The target was a bacterial DUF1579 domain-containing protein: MRKILTGIILIFSITTLVAQDATCTCCTEAHSEFDFWIGNWDVTLPNGAKAGENTITKEQGGCVIKESWTSANGNFTGTSYNFYDTNTKQWEQLWLDVAGTILKLKGERIDNQMILRSDPAVQEDGTIRVQQISYTLNEDGSIRQLWEVLQDEVAVSVLFDGMYKKKI

The starting design was a 77-residue minibinder: GKKKVKITATATVKSKNPEDNGPLWQFTMTEPMTADDEKIEKEKEKIRKEAEEFAKRYAGDDDKIEVDVKVEEEEID

A model of the two together, with the target as the first chain:
């Protein structure tokens, strides 16, 4: 007696379609590279004093990571939008705050760090300064955010140094 | 004569509210230079003002800004 196996092909085709992630444009491995930053964070300075709180959310179907920063007394706030540009294969950040600061950064994930840099600024003496923000994921899940001015690849200023710990 | 120095401004933003604990913001700016004493003193004042101006961008009206400027001779060699 001949077995009817033709229906098996249709079942596998349906299963294959259900298993595909093709409908999630920003679910690639590259888009997940900054996901370690997602969360609600208490942020402290190196001396242990509270610097502020940061809320990081993944939005627009995974295409945007939004930062909402509030200083410890609530008087300084800022927002950033972070995204992976598939054309350039770089991460970008746009920072905007209540003081009217606009900071535009580009970079990439390297191991346990997201490293973002401004465009170079040529100084009067011909040296080049770049702002760099690095986000270092530690093994305990904490994050160090270090915002520096580099002159010829050497840090000459530290504009922020904060330790992120998840709010409980 | 000229000295090789590193001039560092440390700026601290503190709330004037006594119930707030610790700094709201703290950062450093550094200027390495080789110069005579007169130029070093001018640079100390310049970097102090730059640090104050940067801190004001992140400080509210009631916040206190403190800037400390340190000069270190970089090269004994």
């Amino acid at each position: 007696m001949r077995k009817i196996l033709t229906g098996i092909i249709l079942i596998f085709s349906i299963t294959t379609l259900v298993a595909q992630d093709a409908t999630c444009t920003c679910c690639t491995e590259a888009h997940s590279e900054f996901d370690f930053w997602i969360g609600n964070w208490d942020v402290t300075l190196p001396n242990g004093a509270k610097a502020g709180e940061n809320t990081i959310t993944k939005e627009q179907g995974g295409c945007v990571i939004k930062e909402s920063w509030t200083s410890a007394n609530g008087n300084f706030t800022g927002t950033s939008y972070n995204f992976y540009d598939t054309n350039t294969k770089q991460w970008e950040q746009l920072w905007l705050d209540v003081a009217g600061t606009i900071l535009k950064l580009k970079g990439e994930r390297i191991d346990n760090q997201m490293i973002l840099r401004s465009d170079p600024a040529v100084q009067e003496d011909g040296t080049i300064r770049v702002q760099q923000i690095s986000y270092t994921l530690n093994e305990d899940g904490s994050i160090r955010q270090l915002w520096e001015v580099l002159q010829d690849e050497v840090a000459v200023s530290v504009l922020f140094d904060g330790m992120y710990k998840k709010k409980i | 004569g000229k000295k090789k120095v590193k001039i560092t401004a440390t700026a601290t933003v503190k709330s004037k509210n006594p119930e707030d604990n610790g700094p709201l913001w703290q950062f450093t700016m550094t200027e390495p230079m080789t110069a005579d004493d007169e130029k070093i003193e001018k640079e100390k004042e310049k970097i102090r003002k730059e640090a104050e101006e940067f801190a004001k961008r992140y400080a509210g009206d009631d916040d206190k800004i403190e800037v400390d400027v340190k000069v270190e001779e970089e090269e004994i060699d």

The site comprised several target strands and their neighboring loops. The binder's second strand paired with the target through backbone hydrogen bonds, from Thr28 to target Val158 and from Thr30 to target Val156. Aromatic side chains from this strand and the first helix met a hydrophobic target surface that included Trp69, Phe76, Trp147, Leu159 and Phe160, while target Asn73 and Arg129 served as polar partners. All structures and effects on binding described here were computed, not measured. Each variant was compared with the template, the best design up to that point.

The double substitution Trp25→Ile/Thr28→Ile ranked far lower than the starting design. In the binder's second strand, Trp25 had rested against target Trp69 and Phe160 and hydrogen-bonded to the backbone of target Leu159, while the Thr28 side chain had bonded to the backbone of target Val158. Isoleucine can form neither side-chain bond, which may explain the drop, but the variant could not be placed reliably on the target and the two effects were not separable.

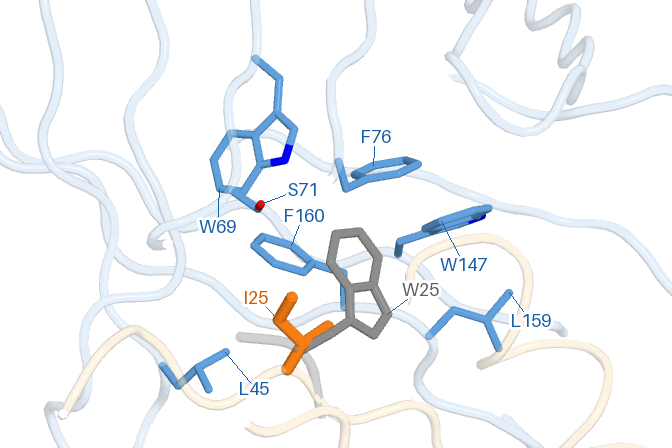
Trp25→Ile is shown with the variant laid onto the template's pose, the old side chain in gray, the new one in orange, and target residues including Trp69, Leu159 and Phe160 in blue. In every panel, a dashed line is a polar contact in that particular model; the text goes by what most predictions agree on, which may be fewer bonds.

Met29→Leu ranked about level with the template and was not retained. Both side chains, also on the second strand, only grazed target Val156, Ser157 and Leu159, consistent with a minor role at the interface. Elsewhere, binder Tyr58 gained contact with target Thr101, and binder Asp63 lost its hydrogen bond to target Asn73.

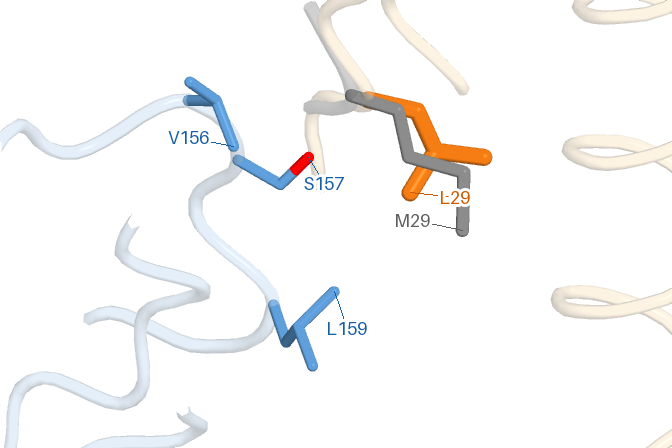
Met29→Leu is shown beside target Val156, Ser157 and Leu159.

With Thr28→Val/Asp63→Asn, the design ranked lower. Valine preserved the backbone pairing with target Val158 but lacked the hydroxyl for threonine's additional bond. On the binder's third strand, Asn63 made no persistent contact where Asp63 had bonded to target Asn73. Either loss could have contributed.

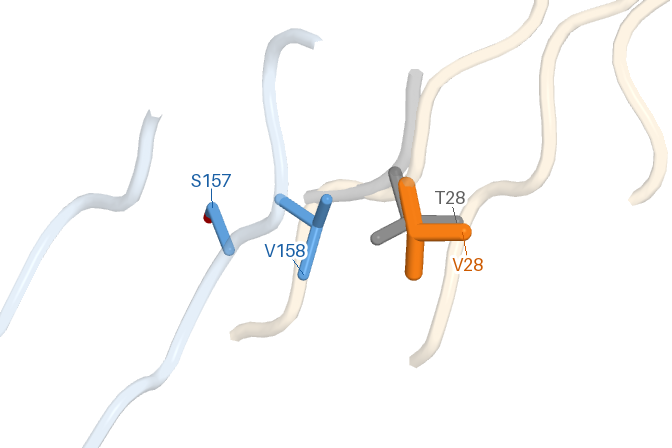
Thr28→Val appears with target Ser157 and Val158.

Phe27→Tyr/Thr28→Val ranked far lower. Phe27, on the binder's second strand, had lain against target Leu159. The variant added a hydroxyl at this nonpolar contact and removed the one that had bonded to target Val158. No dependable model of the complex emerged to show which change mattered.

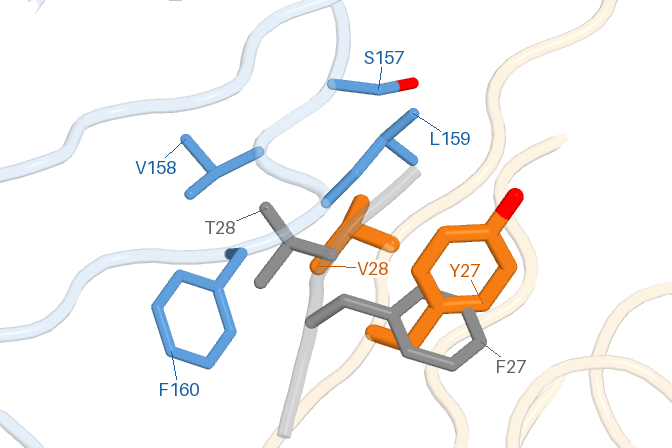
Phe27→Tyr and Thr28→Val are drawn alongside target Ser157, Val158, Leu159 and Phe160.

In the binder's first helix, Phe54→Tyr ranked lower. Phenylalanine had packed against target Trp147 and Leu159, whereas tyrosine made only marginal contact with them. This hydrophobic patch probably accommodated the added hydroxyl poorly, since burying a polar group without a partner is costly.

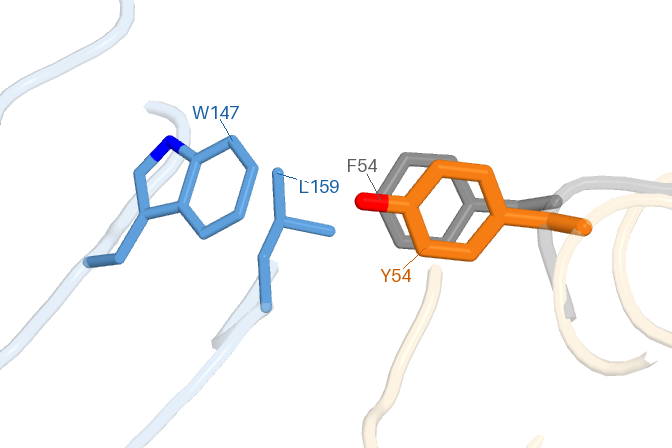
Phe54→Tyr is shown with target Trp147 and Leu159.

On its own, Phe27→Tyr ranked far lower than the template. The contact with target Leu159 gave way to an uncertain placement of the whole binder. The added hydroxyl was thus sufficient for a large drop without any change at position 28, suggesting that extra length or polarity was poorly tolerated here.

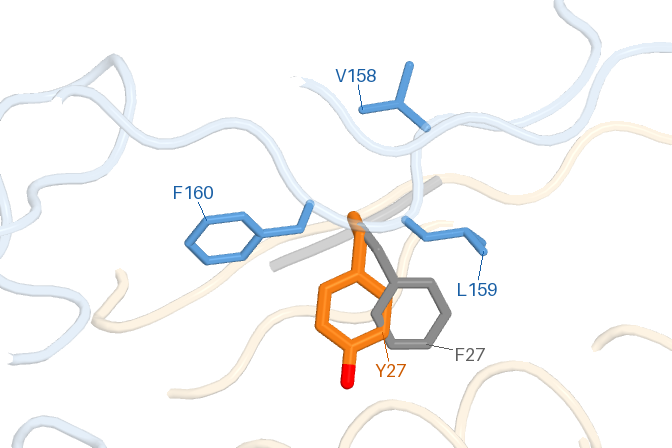
Phe27→Tyr appears beside target Val158, Leu159 and Phe160.

The charge reversal Glu31→Lys ranked lower. Glu31, on the binder's second strand, had formed a salt bridge with target Arg129, which lysine scarcely contacted, as expected for two positive side chains. The bond from binder Asp63 to target Asn73 also disappeared.

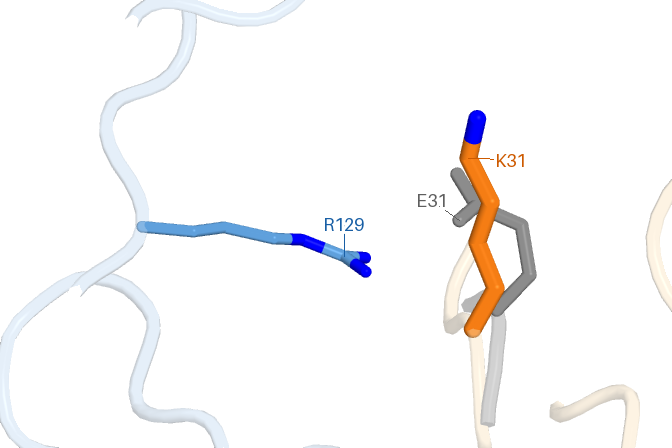
Glu31→Lys is drawn with target Arg129.

Phe27→Ala ranked higher and became the template. Despite its size, alanine still packed against target Leu159. The backbones of binder Ala59 and Gly60 gained hydrogen bonds to target Asn73, and binder Asp62 gained one to target Asn75, while the bonds from binder Arg57 to target Thr101 and binder Asp63 to target Asn73 were lost. Together with the tyrosine result, this suggested that position 27 was crowded and that a small side chain let the binder settle differently.

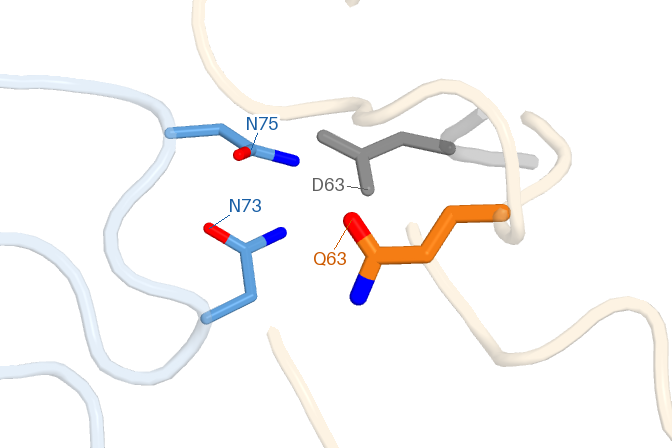
Asp63→Gln is shown with target Asn73 and Asn75.

That ordering requires a correction: before Phe27→Ala was tried, Asp63→Gln was made on the starting design and ranked lower. The longer, neutral glutamine only brushed target Asn73, to which aspartate had hydrogen-bonded. As asparagine had also lost this bond, the carboxylate appeared better suited to the position than an amide. Phe27→Ala therefore followed on the unchanged starting design and was the only substitution carried forward at this stage.

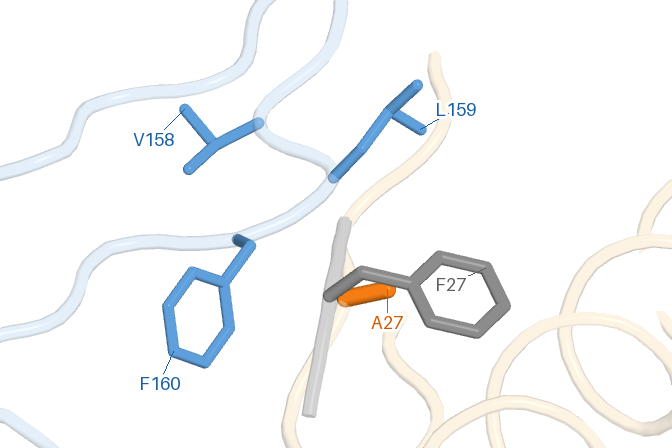
Phe27→Ala is shown with target Val158, Leu159 and Phe160.

Adding Leu24→Met to the Ala27 template gave a variant that ranked higher and was carried forward. In that template, Leu24 of the second strand had only skimmed target Leu45, Lys50, Ala51 and Ala72. Methionine packed against target Ala72 and Asn73, perhaps because its flexible, unbranched chain reached the loop more easily. Binder Asp63 regained its bond to target Asn73 as binder Ala59 and Gly60 lost theirs, and binder Tyr58 lost a contact with target Trp147.

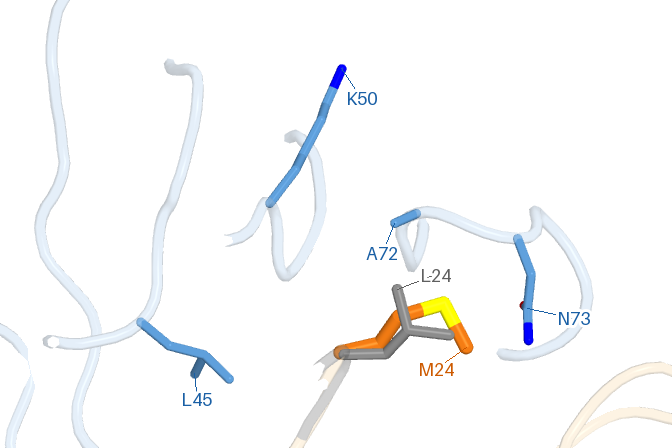
Leu24→Met appears among target Leu45, Lys50, Ala72 and Asn73.

Pro23→Ile/Thr28→Leu ranked far lower. Pro23, in a binder loop, had contacted target Leu45 and Asn47, and isoleucine kept only the former. Leu28 maintained the backbone pairing with target Val158. Binder Trp25 also lost its packing with target Trp69, and binder Asp63 its bond to target Asn73. These modest changes did not clearly account for so large a drop.

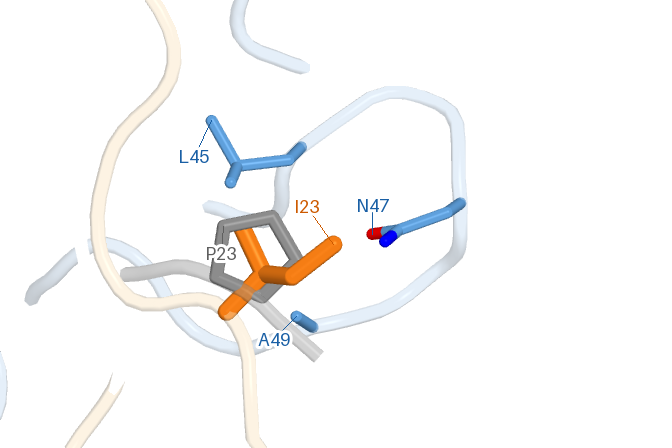
Pro23→Ile is drawn beside target Leu45, Asn47 and Ala49.

The pair Trp25→His/Thr28→Ser ranked higher, and both substitutions entered the template. Histidine, which like tryptophan has a ring NH, retained the hydrogen bond to the backbone of target Leu159 and the packing against target Phe160, although contact with target Trp69 was lost. Serine kept the backbone pairing with target Val158. No new contact explained the gain, and neither substitution was tested alone.

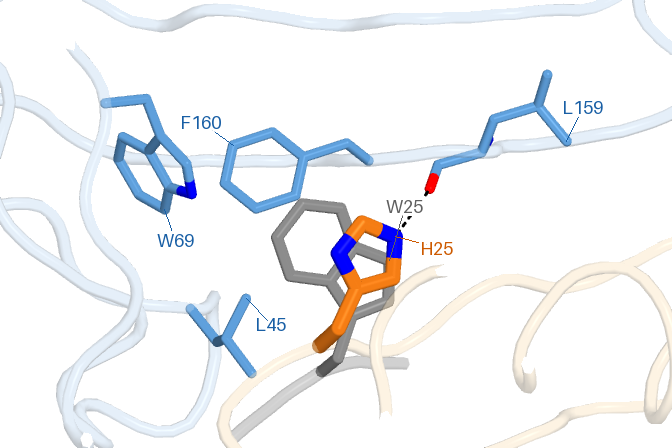
Trp25→His is shown with target Leu45, Trp69, Leu159 and Phe160.

A variant carrying Tyr58→Leu/Asp63→Leu ranked far lower. In the template, Tyr58 of the binder's helix had leaned on target Phe76, and binder Asp63 had hydrogen-bonded to target Asn73 and Asn75. Leucine offers neither an aromatic ring nor a polar side chain, so either substitution could have been responsible. The modelled complex was too uncertain to interpret.

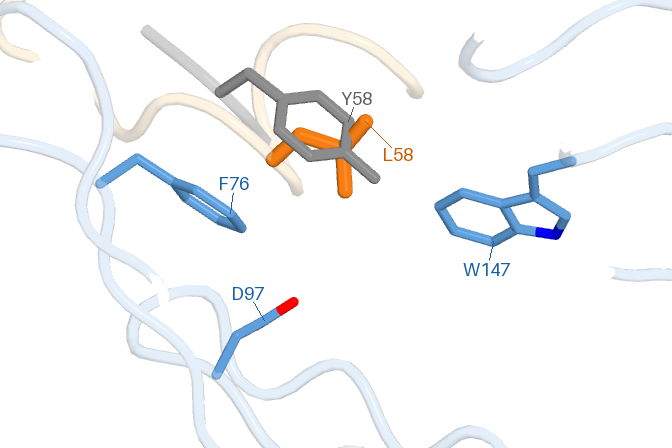
Tyr58→Leu appears with target Phe76, Asp97 and Trp147.

Pro23→Glu/Met29→Leu ranked higher and replaced the template. Glu23 kept proline's contacts with target Leu45 and Ala49, and added a hydrogen bond to target Asn47 and a backbone pairing with target Lys50. Binder Met24 also gained packing against target Ser71. Leu29 remained peripheral and had made little difference alone on the starting design, so Glu23, with its polar side chain and less constrained backbone, was the likelier contributor, though it was not isolated.

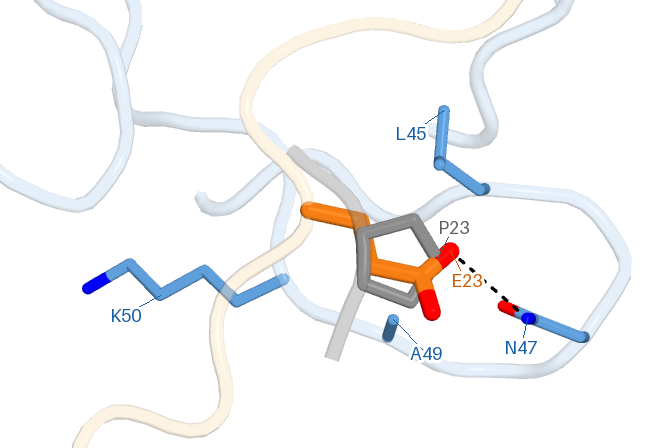
Pro23→Glu is drawn with target Leu45, Asn47, Ala49 and Lys50.

His25→Phe/Arg57→Tyr ranked far lower. Phenylalanine lacks the ring nitrogen with which binder His25 had bonded to the backbone of target Leu159. In the binder's helix, tyrosine introduced a bulky ring where Arg57 had lightly touched target Phe76, Ala99 and Thr101. The variant had no reliable predicted placement, and the cause remained unresolved.

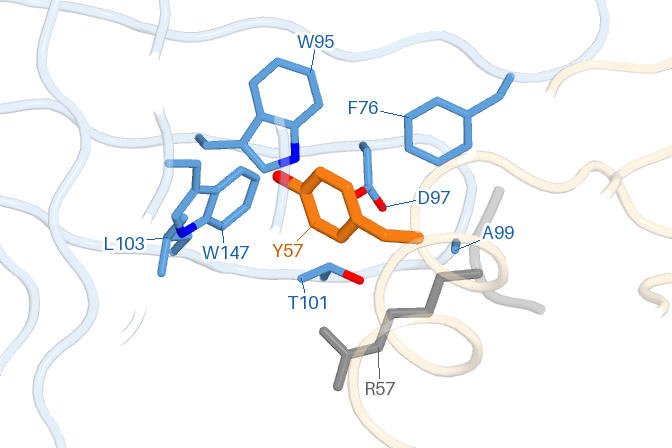
Arg57→Tyr is shown among target residues including Phe76, Ala99 and Thr101.

The best design overall carried Pro23→Glu/Leu24→Met/Trp25→His/Phe27→Ala/Thr28→Ser/Met29→Leu, ranked far higher than the starting design, and had a confidently predicted interface: GKKKVKITATATVKSKNPEDNGEMHQASLTEPMTADDEKIEKEKEKIRKEAEEFAKRYAGDDDKIEVDVKVEEEEID

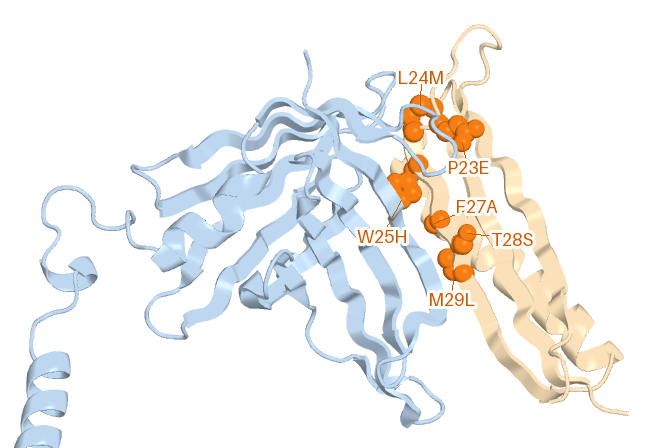
The final complex is shown with the target in pale blue, the binder in pale orange, and side chains that differ from the start as orange spheres.

Overall, the predictions favored a binder strand paired through its backbone, at positions 28 and 30, with target Val158 and Val156. Along that strand they favored a small side chain at 27 against target Leu159, a ring at 25 able to hydrogen-bond to the same residue's backbone, flexible methionine at 24 against target Ser71 and Asn73, and an acid at 31 facing target Arg129. The best design also had glutamate at 23 beside target Asn47 and serine at 28, while position 29 accepted methionine or leucine. Beyond the strand, it placed binder Phe54 on target Trp147 and Leu159, binder Tyr58 on target Phe76, and binder Asp62 and Asp63 against the target loop bearing Asn73 and Asn75.

The predictions disfavored tyrosine at binder position 27 or 54, lysine at 31 and glutamine at 63. Variants with an aliphatic side chain at 28, no side-chain hydrogen-bond donor at 25, or leucines at 58 and 63 also ranked lower, although that evidence came only from paired substitutions.